# A minibinder for antibiotic biosynthesis monooxygenase

The target is a bacterial antibiotic biosynthesis monooxygenase.

Target sequence: MGIARQYVLKAAPGRGDELATALRALADRVRAVPGCEGVEILGDLADEHRFVLLERWASMEAHKRSADLLPKDSFAEVMSILGAKPEAANLTPLHSS

Starting binder sequence: MQSLLDFVFFLIMDDDPEEQKKMLRSYLEGGREEIRNASPAEIRQAIWLLTQFLEEVTDEELREVVRELLAELERNQ

Co-folded model of the target and the binder:
């Protein structure tokens, strides 16, 4: 069953553009993982430091395997830029039109 | 070799306290070289992120293992 993986990420003050750049590079790597169906990066219109990374996976198992398939240290740069603890959720699509 | 900040990402993003405890114990046993080689900035960022994470952890054993990692990081500042 297909799932969406959502991350909420907030850059340290003044580092919003840097985080956006790091997230684009990460998204390119994630998109290449078997079972990934797409990746979007969304910026918060009310908070220039806040971003949502939304991944689509063919299954929860495909998402779980991605940890072993991504290049080592794929998340280190993003983590170094953050000004808040990252949050994550596993989501199921209920409707799209 | 998994860097300190990459490890912290996967630890925080896992929602299973039993898996998180296993990851932490394994890293404490085998990751000391990565901790010794981490830059001061990496150490400070990891301590800060883990302190924020600890505020949300309710599993008593997980809290204790997180504090063990924090103590190790603080020894390397």
């Amino acid at each position: 069953m297909g799932i969406a993986r959502q991350y909420v990420l907030k850059a340290a003050p003044g580092r919003g553009d840097e985080l956006a750049t790091a997230l684009r590079a990460l998204a390119d790597r994630v998109r290449a993982v078997p079972g990934c169906e797409g990746v979007e990066i969304l910026g918060d219109l009310a908070d220039e430091h806040r971003f949502v990374l939304l991944e689509r996976w063919a299954s929860m198992e495909a998402h779980k395997r991605s940890a072993d398939l991504l290049p080592k240290d794929s998340f280190a740069e993003v983590m170094s830029i953050l000004g808040a603890k990252p949050e994550a959720a596993n989501l199921t699509p209920l409707h799209s039109s | 070799m998994q860097s300190l900040l990459d490890f912290v990402f996967f630890l925080i993003m896992d929602d299973d306290p039993e898996e998180q405890k296993k990851m932490l114990r394994s890293y404490l046993e085998g990751g000391r070289e990565e901790i010794r080689n981490a830059s001061p900035a990496e150490i400070r960022q990891a301590i800060w992120l883990l302190t924020q994470f600890l505020e949300e952890v309710t599993d008593e054993e997980l809290r204790e293992v997180v504090r063990e990692l924090l103590a190790e990081l603080e020894r390397n500042q």

All structures and binding outcomes here are computed, not measured.

## S3P

Problem: Does S3P leave the target bound more firmly than the starting design does?

Solution: No, less firmly, by prediction. Ser3, in the binder's opening loop, hydrogen-bonds to target Asp73 through both side chain and backbone. Proline rests against target Lys72 and Asp73 but can donate neither bond, which probably explains the loss.

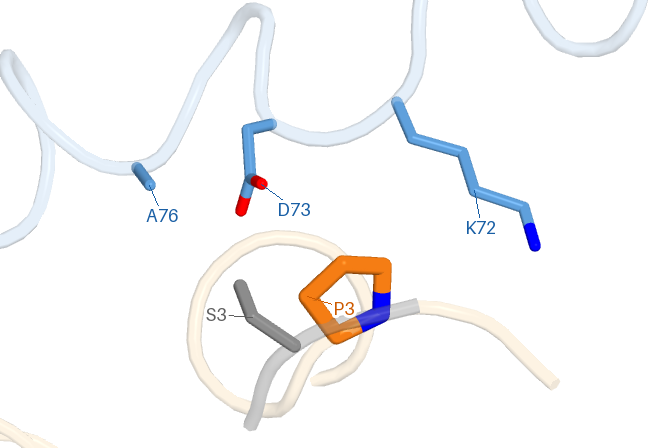
S3P beside target Lys72 and Asp73, with the old side chain gray, the new one orange and target residues blue. These views use one predicted model apiece and draw its polar contacts as dashes; some don't hold up in repeat predictions, and the text doesn't count them.

## W48F

Problem: Could W48F cost the binder some grip?

Solution: No, the predicted grip tightens. Both rings lie against target Gly83 and Ala84 from helix 3. The smaller one may let the helix settle better, since binder Gln52 gains contact with target Ala84 and a hydrogen bond to the Lys85 backbone. Binder Met13 loses its bond to target Arg5, but this variant becomes the working design.

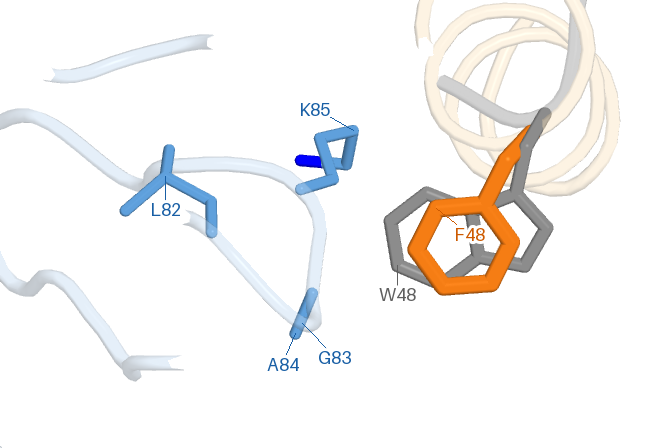
W48F beside target Gly83 and Ala84.

## Q45Y

Problem: If built, would the Q45Y variant beat the working design?

Solution: Probably not; it is predicted to fall far short. Gln45, in binder helix 3, hydrogen-bonds to the backbone of target Met79 and Leu82. A bulky ring plausibly cannot replace that amide, though the variant has no reliable modelled pose to show why.

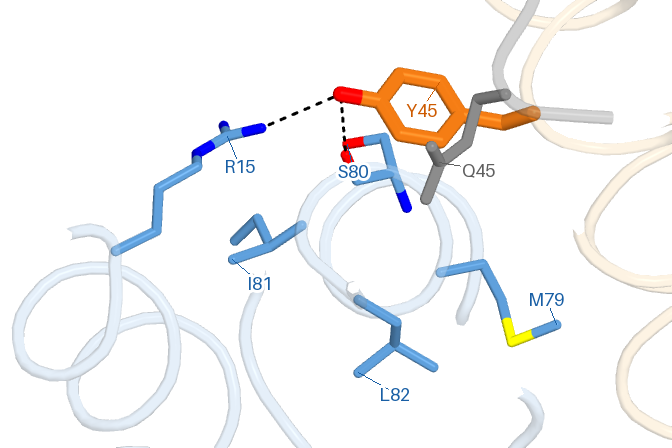
Q45Y near target Met79, Ser80 and Leu82.

## S3R+I12D+E56Y

Problem: Does S3R+I12D+E56Y hold the target more firmly?

Solution: No, predicted binding is far weaker. The replacements remove Ser3's bonds to target Asp73, Ile12's packing on target Lys85 and Glu56's salt bridge to that lysine. The complex cannot be modelled with confidence, and no single replacement can be blamed.

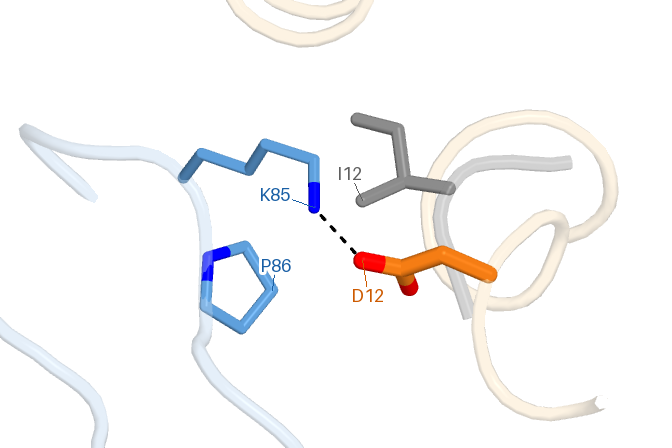
I12D near target Lys85 and Pro86.

## D6S

Problem: Could D6S loosen the binder's grip?

Solution: Yes, the modelled grip loosens. Asp6, in binder helix 1, bonds to the target's Phe75 backbone but sits near the like-charged Asp73. Serine removes that repulsion and bonds to the backbone of target Lys72, Phe75 and Ala76, so the contacts do not explain the loss.

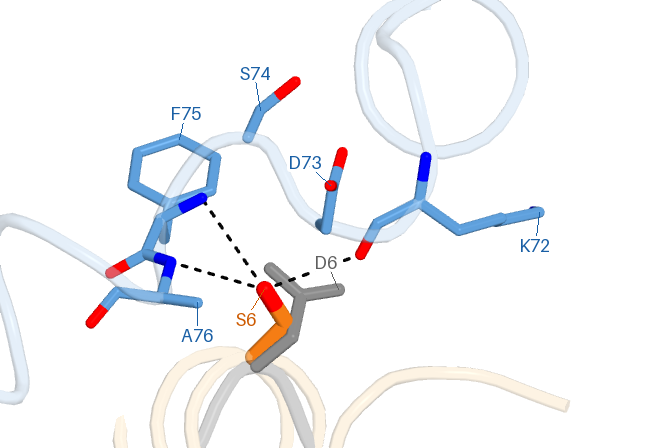
D6S beside target Lys72 through Ala76.

## F53V

Problem: Would an F53V variant outdo the working design?

Solution: Probably not; they are predicted to be about even. Phe53, in binder helix 3, leans on target Lys85, which valine only grazes, while binder Ile12 gains contact with target Pro86. The ring seems dispensable, but the working design keeps it.

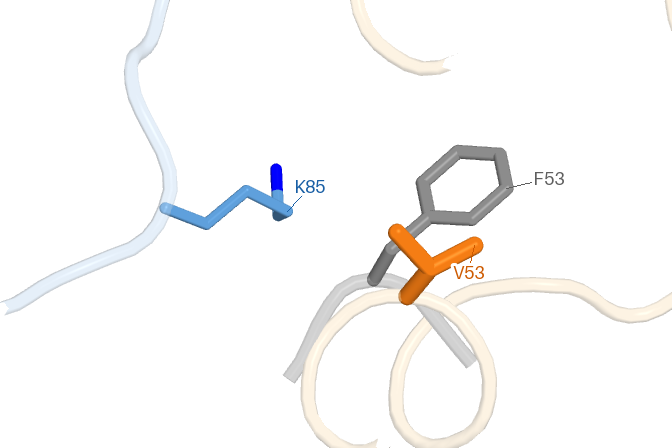
F53V near target Lys85.

## Q45N+L49F+F53Y

Problem: Is the target held more firmly with Q45N+L49F+F53Y?

Solution: No, far less firmly in the prediction. Within binder helix 3, Phe49 packs more extensively than leucine, against target Met79, Leu82, Ala84 and Lys85. However, Tyr53 hardly reaches Lys85, and the shorter Asn45 loses both bonds to the target backbone. Those bonds are a plausible cause, though not an isolated one.

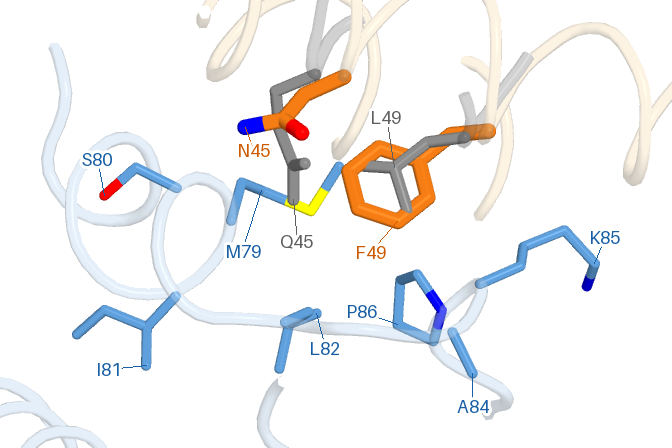
L49F and Q45N near target Met79, Ser80, Leu82 and Lys85.

## S3L

Problem: Could S3L cost the binder some of its hold?

Solution: Yes, the computed hold weakens. Leucine touches target Asp73 but loses both of serine's hydrogen bonds. New contacts from binder Asp6 to target Phe75 and Ala76 apparently do not compensate.

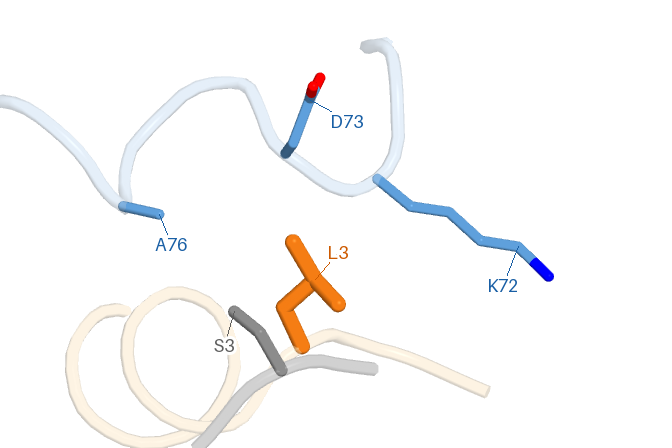
S3L beside target Lys72 and Asp73.

## F10I

Problem: Assuming F10I were made, would it beat the working design?

Solution: Probably not; it is expected to fall short. Phe10 extends from binder helix 1 to target Ala67 and Phe75. Isoleucine makes no lasting target contact, suggesting that this gap needs a ring's reach.

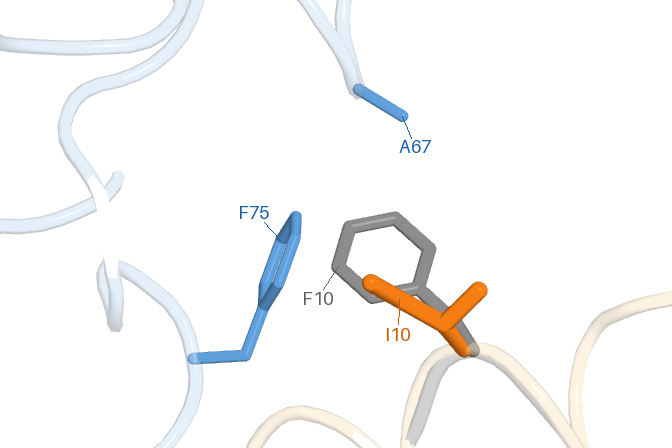
F10I near target Ala67 and Phe75.

## Q2R

Problem: Does Q2R leave the target more firmly bound?

Solution: Yes, more firmly, by prediction. Gln2, in the binder's opening loop, only brushes target Asp73. The longer arginine hydrogen-bonds to the target's Ala67 backbone, and binder Asp6 gains a bond to the Asp73 backbone, probably anchoring this end. Q2R joins W48F in the working design.

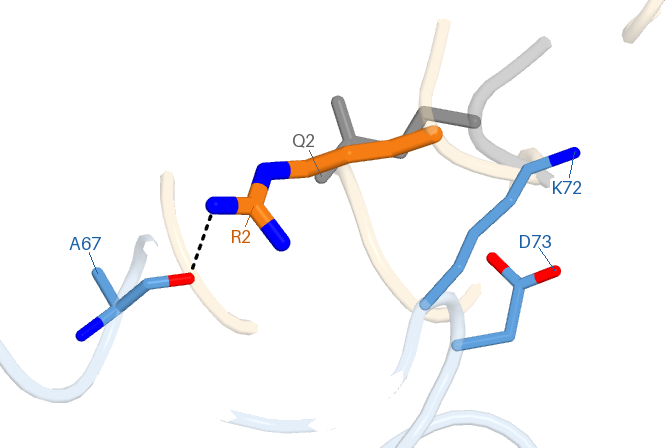
Q2R near target Ala67, Lys72 and Asp73.

## S3K

Problem: Could S3K weaken the grip?

Solution: Yes, the predicted grip loosens. Although opposite in charge to target Asp73, lysine scarcely touches it, and serine's hydrogen bonds disappear. Binder Asp6 also trades its bond to the target's Asp73 backbone for one to Ser74. Charge alone seems a poor substitute for well-placed bonds.

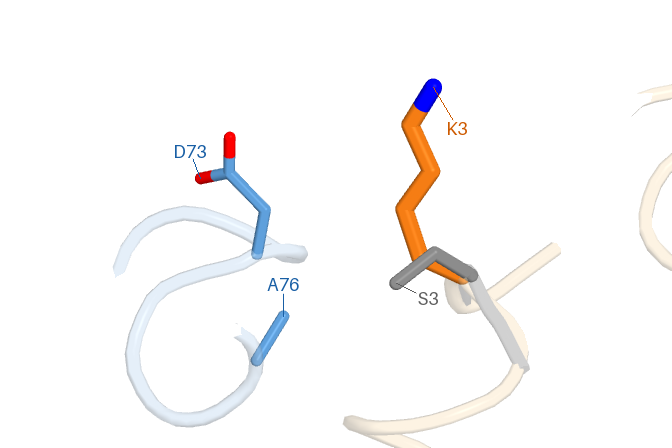
S3K near target Asp73 and Ala76.

## D6I

Problem: Would a D6I variant bind better than the working design?

Solution: Probably not; its predicted binding is far weaker. Isoleucine packs against target Asp73, Phe75 and Ala76 but loses aspartate's bonds to the target backbone, and binder Ser3 lets go of Asp73. A branched hydrocarbon seems ill suited to this polar spot.

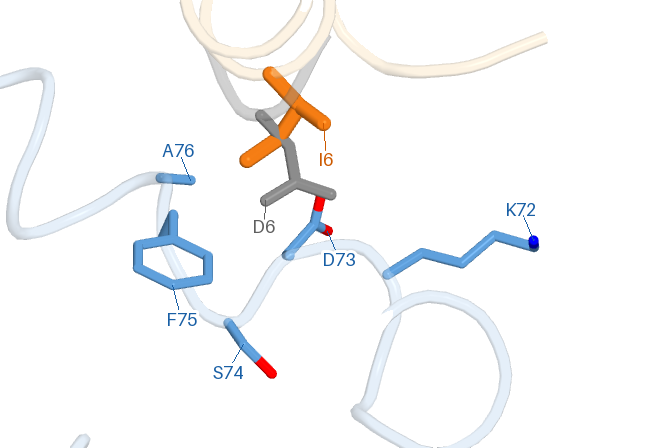
D6I beside target Asp73, Phe75 and Ala76.

## S3P+D6S+M13T

Problem: Does S3P+D6S+M13T bind the target more firmly?

Solution: Yes, more firmly in the model. Pro3 gives up serine's bonds and rests on target Lys72 and Asp73, while Ser6 sheds the charge repulsion and bonds to the Lys72 and Ser74 backbone. In helix 1, Thr13 keeps methionine's packing on target Tyr7, Pro86 and Ala88, loses Glu87, and regains the bond from its own backbone to Arg5.

S3P and D6S each hurt alone in earlier designs, and M13T is untested alone, so the credit belongs to the combination. All three enter the working design.

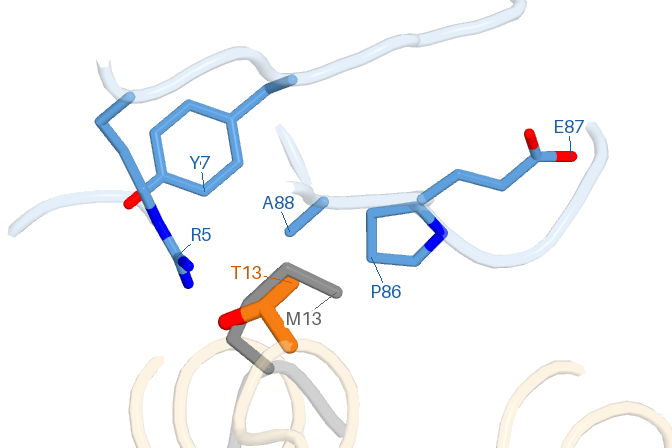
M13T beside target Arg5, Tyr7, Pro86 and Ala88.

## L5A

Problem: Could L5A cost the binder some grip?

Solution: Yes, the computed grip loosens. Leu5, in binder helix 1, covers target Ala76, Met79 and Ser80. Alanine reaches only Ala76, and neighboring binder Ser6 loses contacts too, so leucine's bulk probably helps seat the helix.

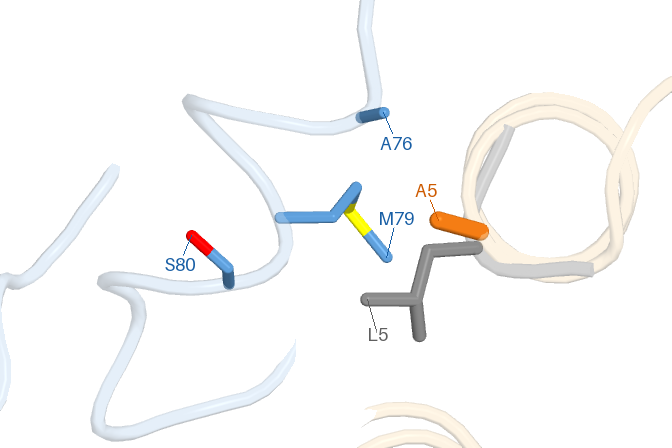
L5A near target Ala76, Met79 and Ser80.

## L5F+L49I+Q52M

Problem: If built, would L5F+L49I+Q52M beat the working design?

Solution: Probably not; it is predicted to fall short. Phe5 keeps leucine's partners, but Ile49 loses target Met79, and Met52 cannot form glutamine's hydrogen bond to the target's Lys85 backbone. Binder Pro3 and Ser6 also slip off target Asp73. Any of these changes could contribute.

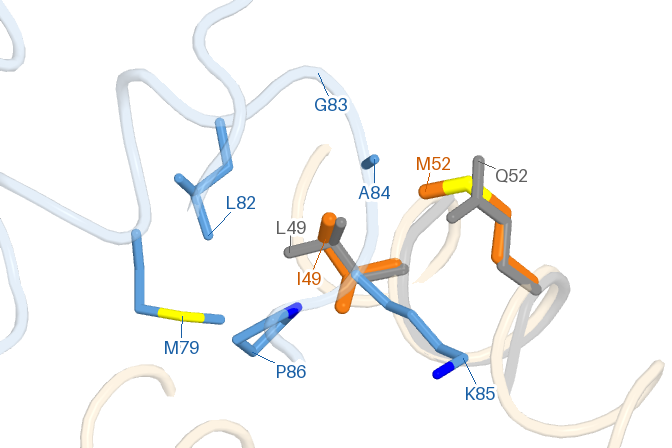
L49I and Q52M near target Met79, Ala84 and Lys85.

## L49Y+Q52H+F53L

Problem: Is the target bound more firmly with L49Y+Q52H+F53L?

Solution: No, predicted binding is far weaker. Tyr49 adds a bond to the target's Leu82 backbone, but binder Gln45 loses its own. His52 barely reaches target Lys85, Leu53 makes no steady contact, and binder Phe48 leaves target Gly83. Together the replacements seem to unseat helix 3.

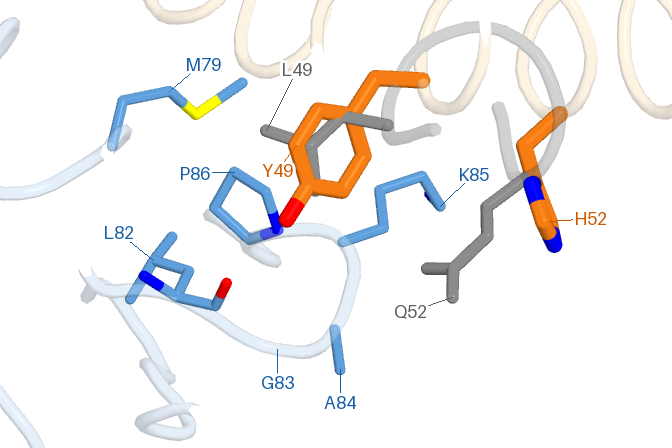
L49Y and Q52H near target Leu82, Ala84 and Lys85.

## R2I

Problem: Could R2I loosen the binder's hold?

Solution: Yes, the modelled hold loosens. Isoleucine touches target Lys72 but cannot make arginine's bond to the Ala67 backbone, and binder Ser6 shifts its bonding. This supports a need for a long hydrogen-bond donor here.

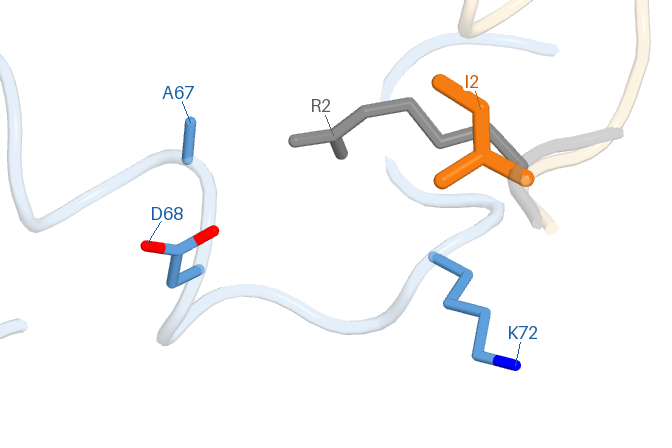
R2I near target Ala67 and Lys72.

## F10Y

Problem: Would an F10Y variant outdo the working design?

Solution: Probably not; they are predicted to be about even. Tyrosine keeps the packing on target Ala67 and Phe75, and its hydroxyl adds no bond to the target. The ring appears to be what matters, and Phe10 stays.

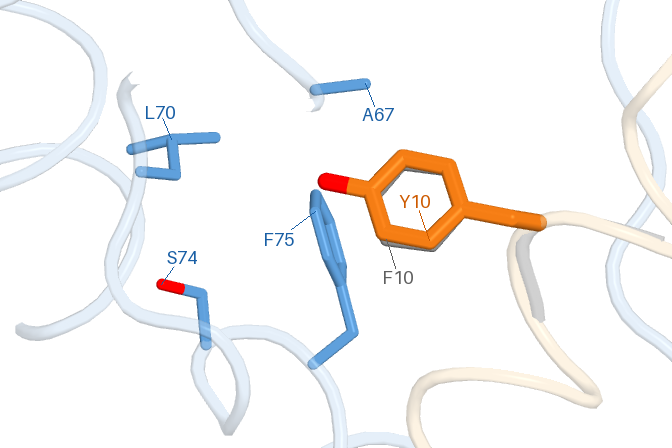
F10Y beside target Ala67 and Phe75.

## What the target wants

The best design carries Q2R+S3P+D6S+M13T+W48F and is predicted to bind far better than the start.

Final binder sequence: MRPLLSFVFFLITDDDPEEQKKMLRSYLEGGREEIRNASPAEIRQAIFLLTQFLEEVTDEELREVVRELLAELERNQ

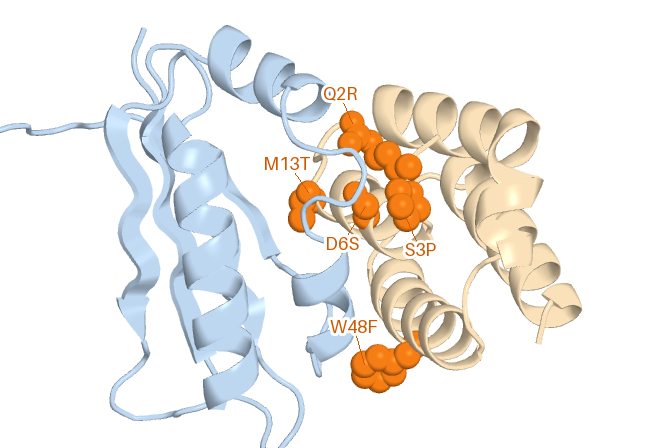
The final complex, with the target pale blue, the binder pale orange and side chains that differ from the start as orange spheres.

Near the binder's N-terminus, the predictions favor a long donor, Arg2, reaching the target's Ala67 backbone, and a small polar residue at position 6 for the loop around target Asp73. Pro3 and Ser6 are favored only as a set with Thr13; otherwise, replacing Ser3 or Asp6 weakens predicted binding.

Along binder helix 1, they favor leucine's bulk at position 5 and an aromatic ring at 10. Val8, Phe9 and Ile12 complete the packing on target Tyr7, Phe75, Met79, Lys85 and Pro86, though none is tested alone.

In binder helix 3, they favor phenylalanine over tryptophan at 48, and designs that keep the glutamines at 45 and 52 bonded to the target backbone, Leu49 packed, and Glu56 paired with target Lys85. The evidence for 49, 52 and 56 comes only from combined replacements, while position 53 tolerates valine. Above all, the predictions argue against isoleucine at 6, tyrosine at 45, and trading backbone hydrogen bonds for extra bulk.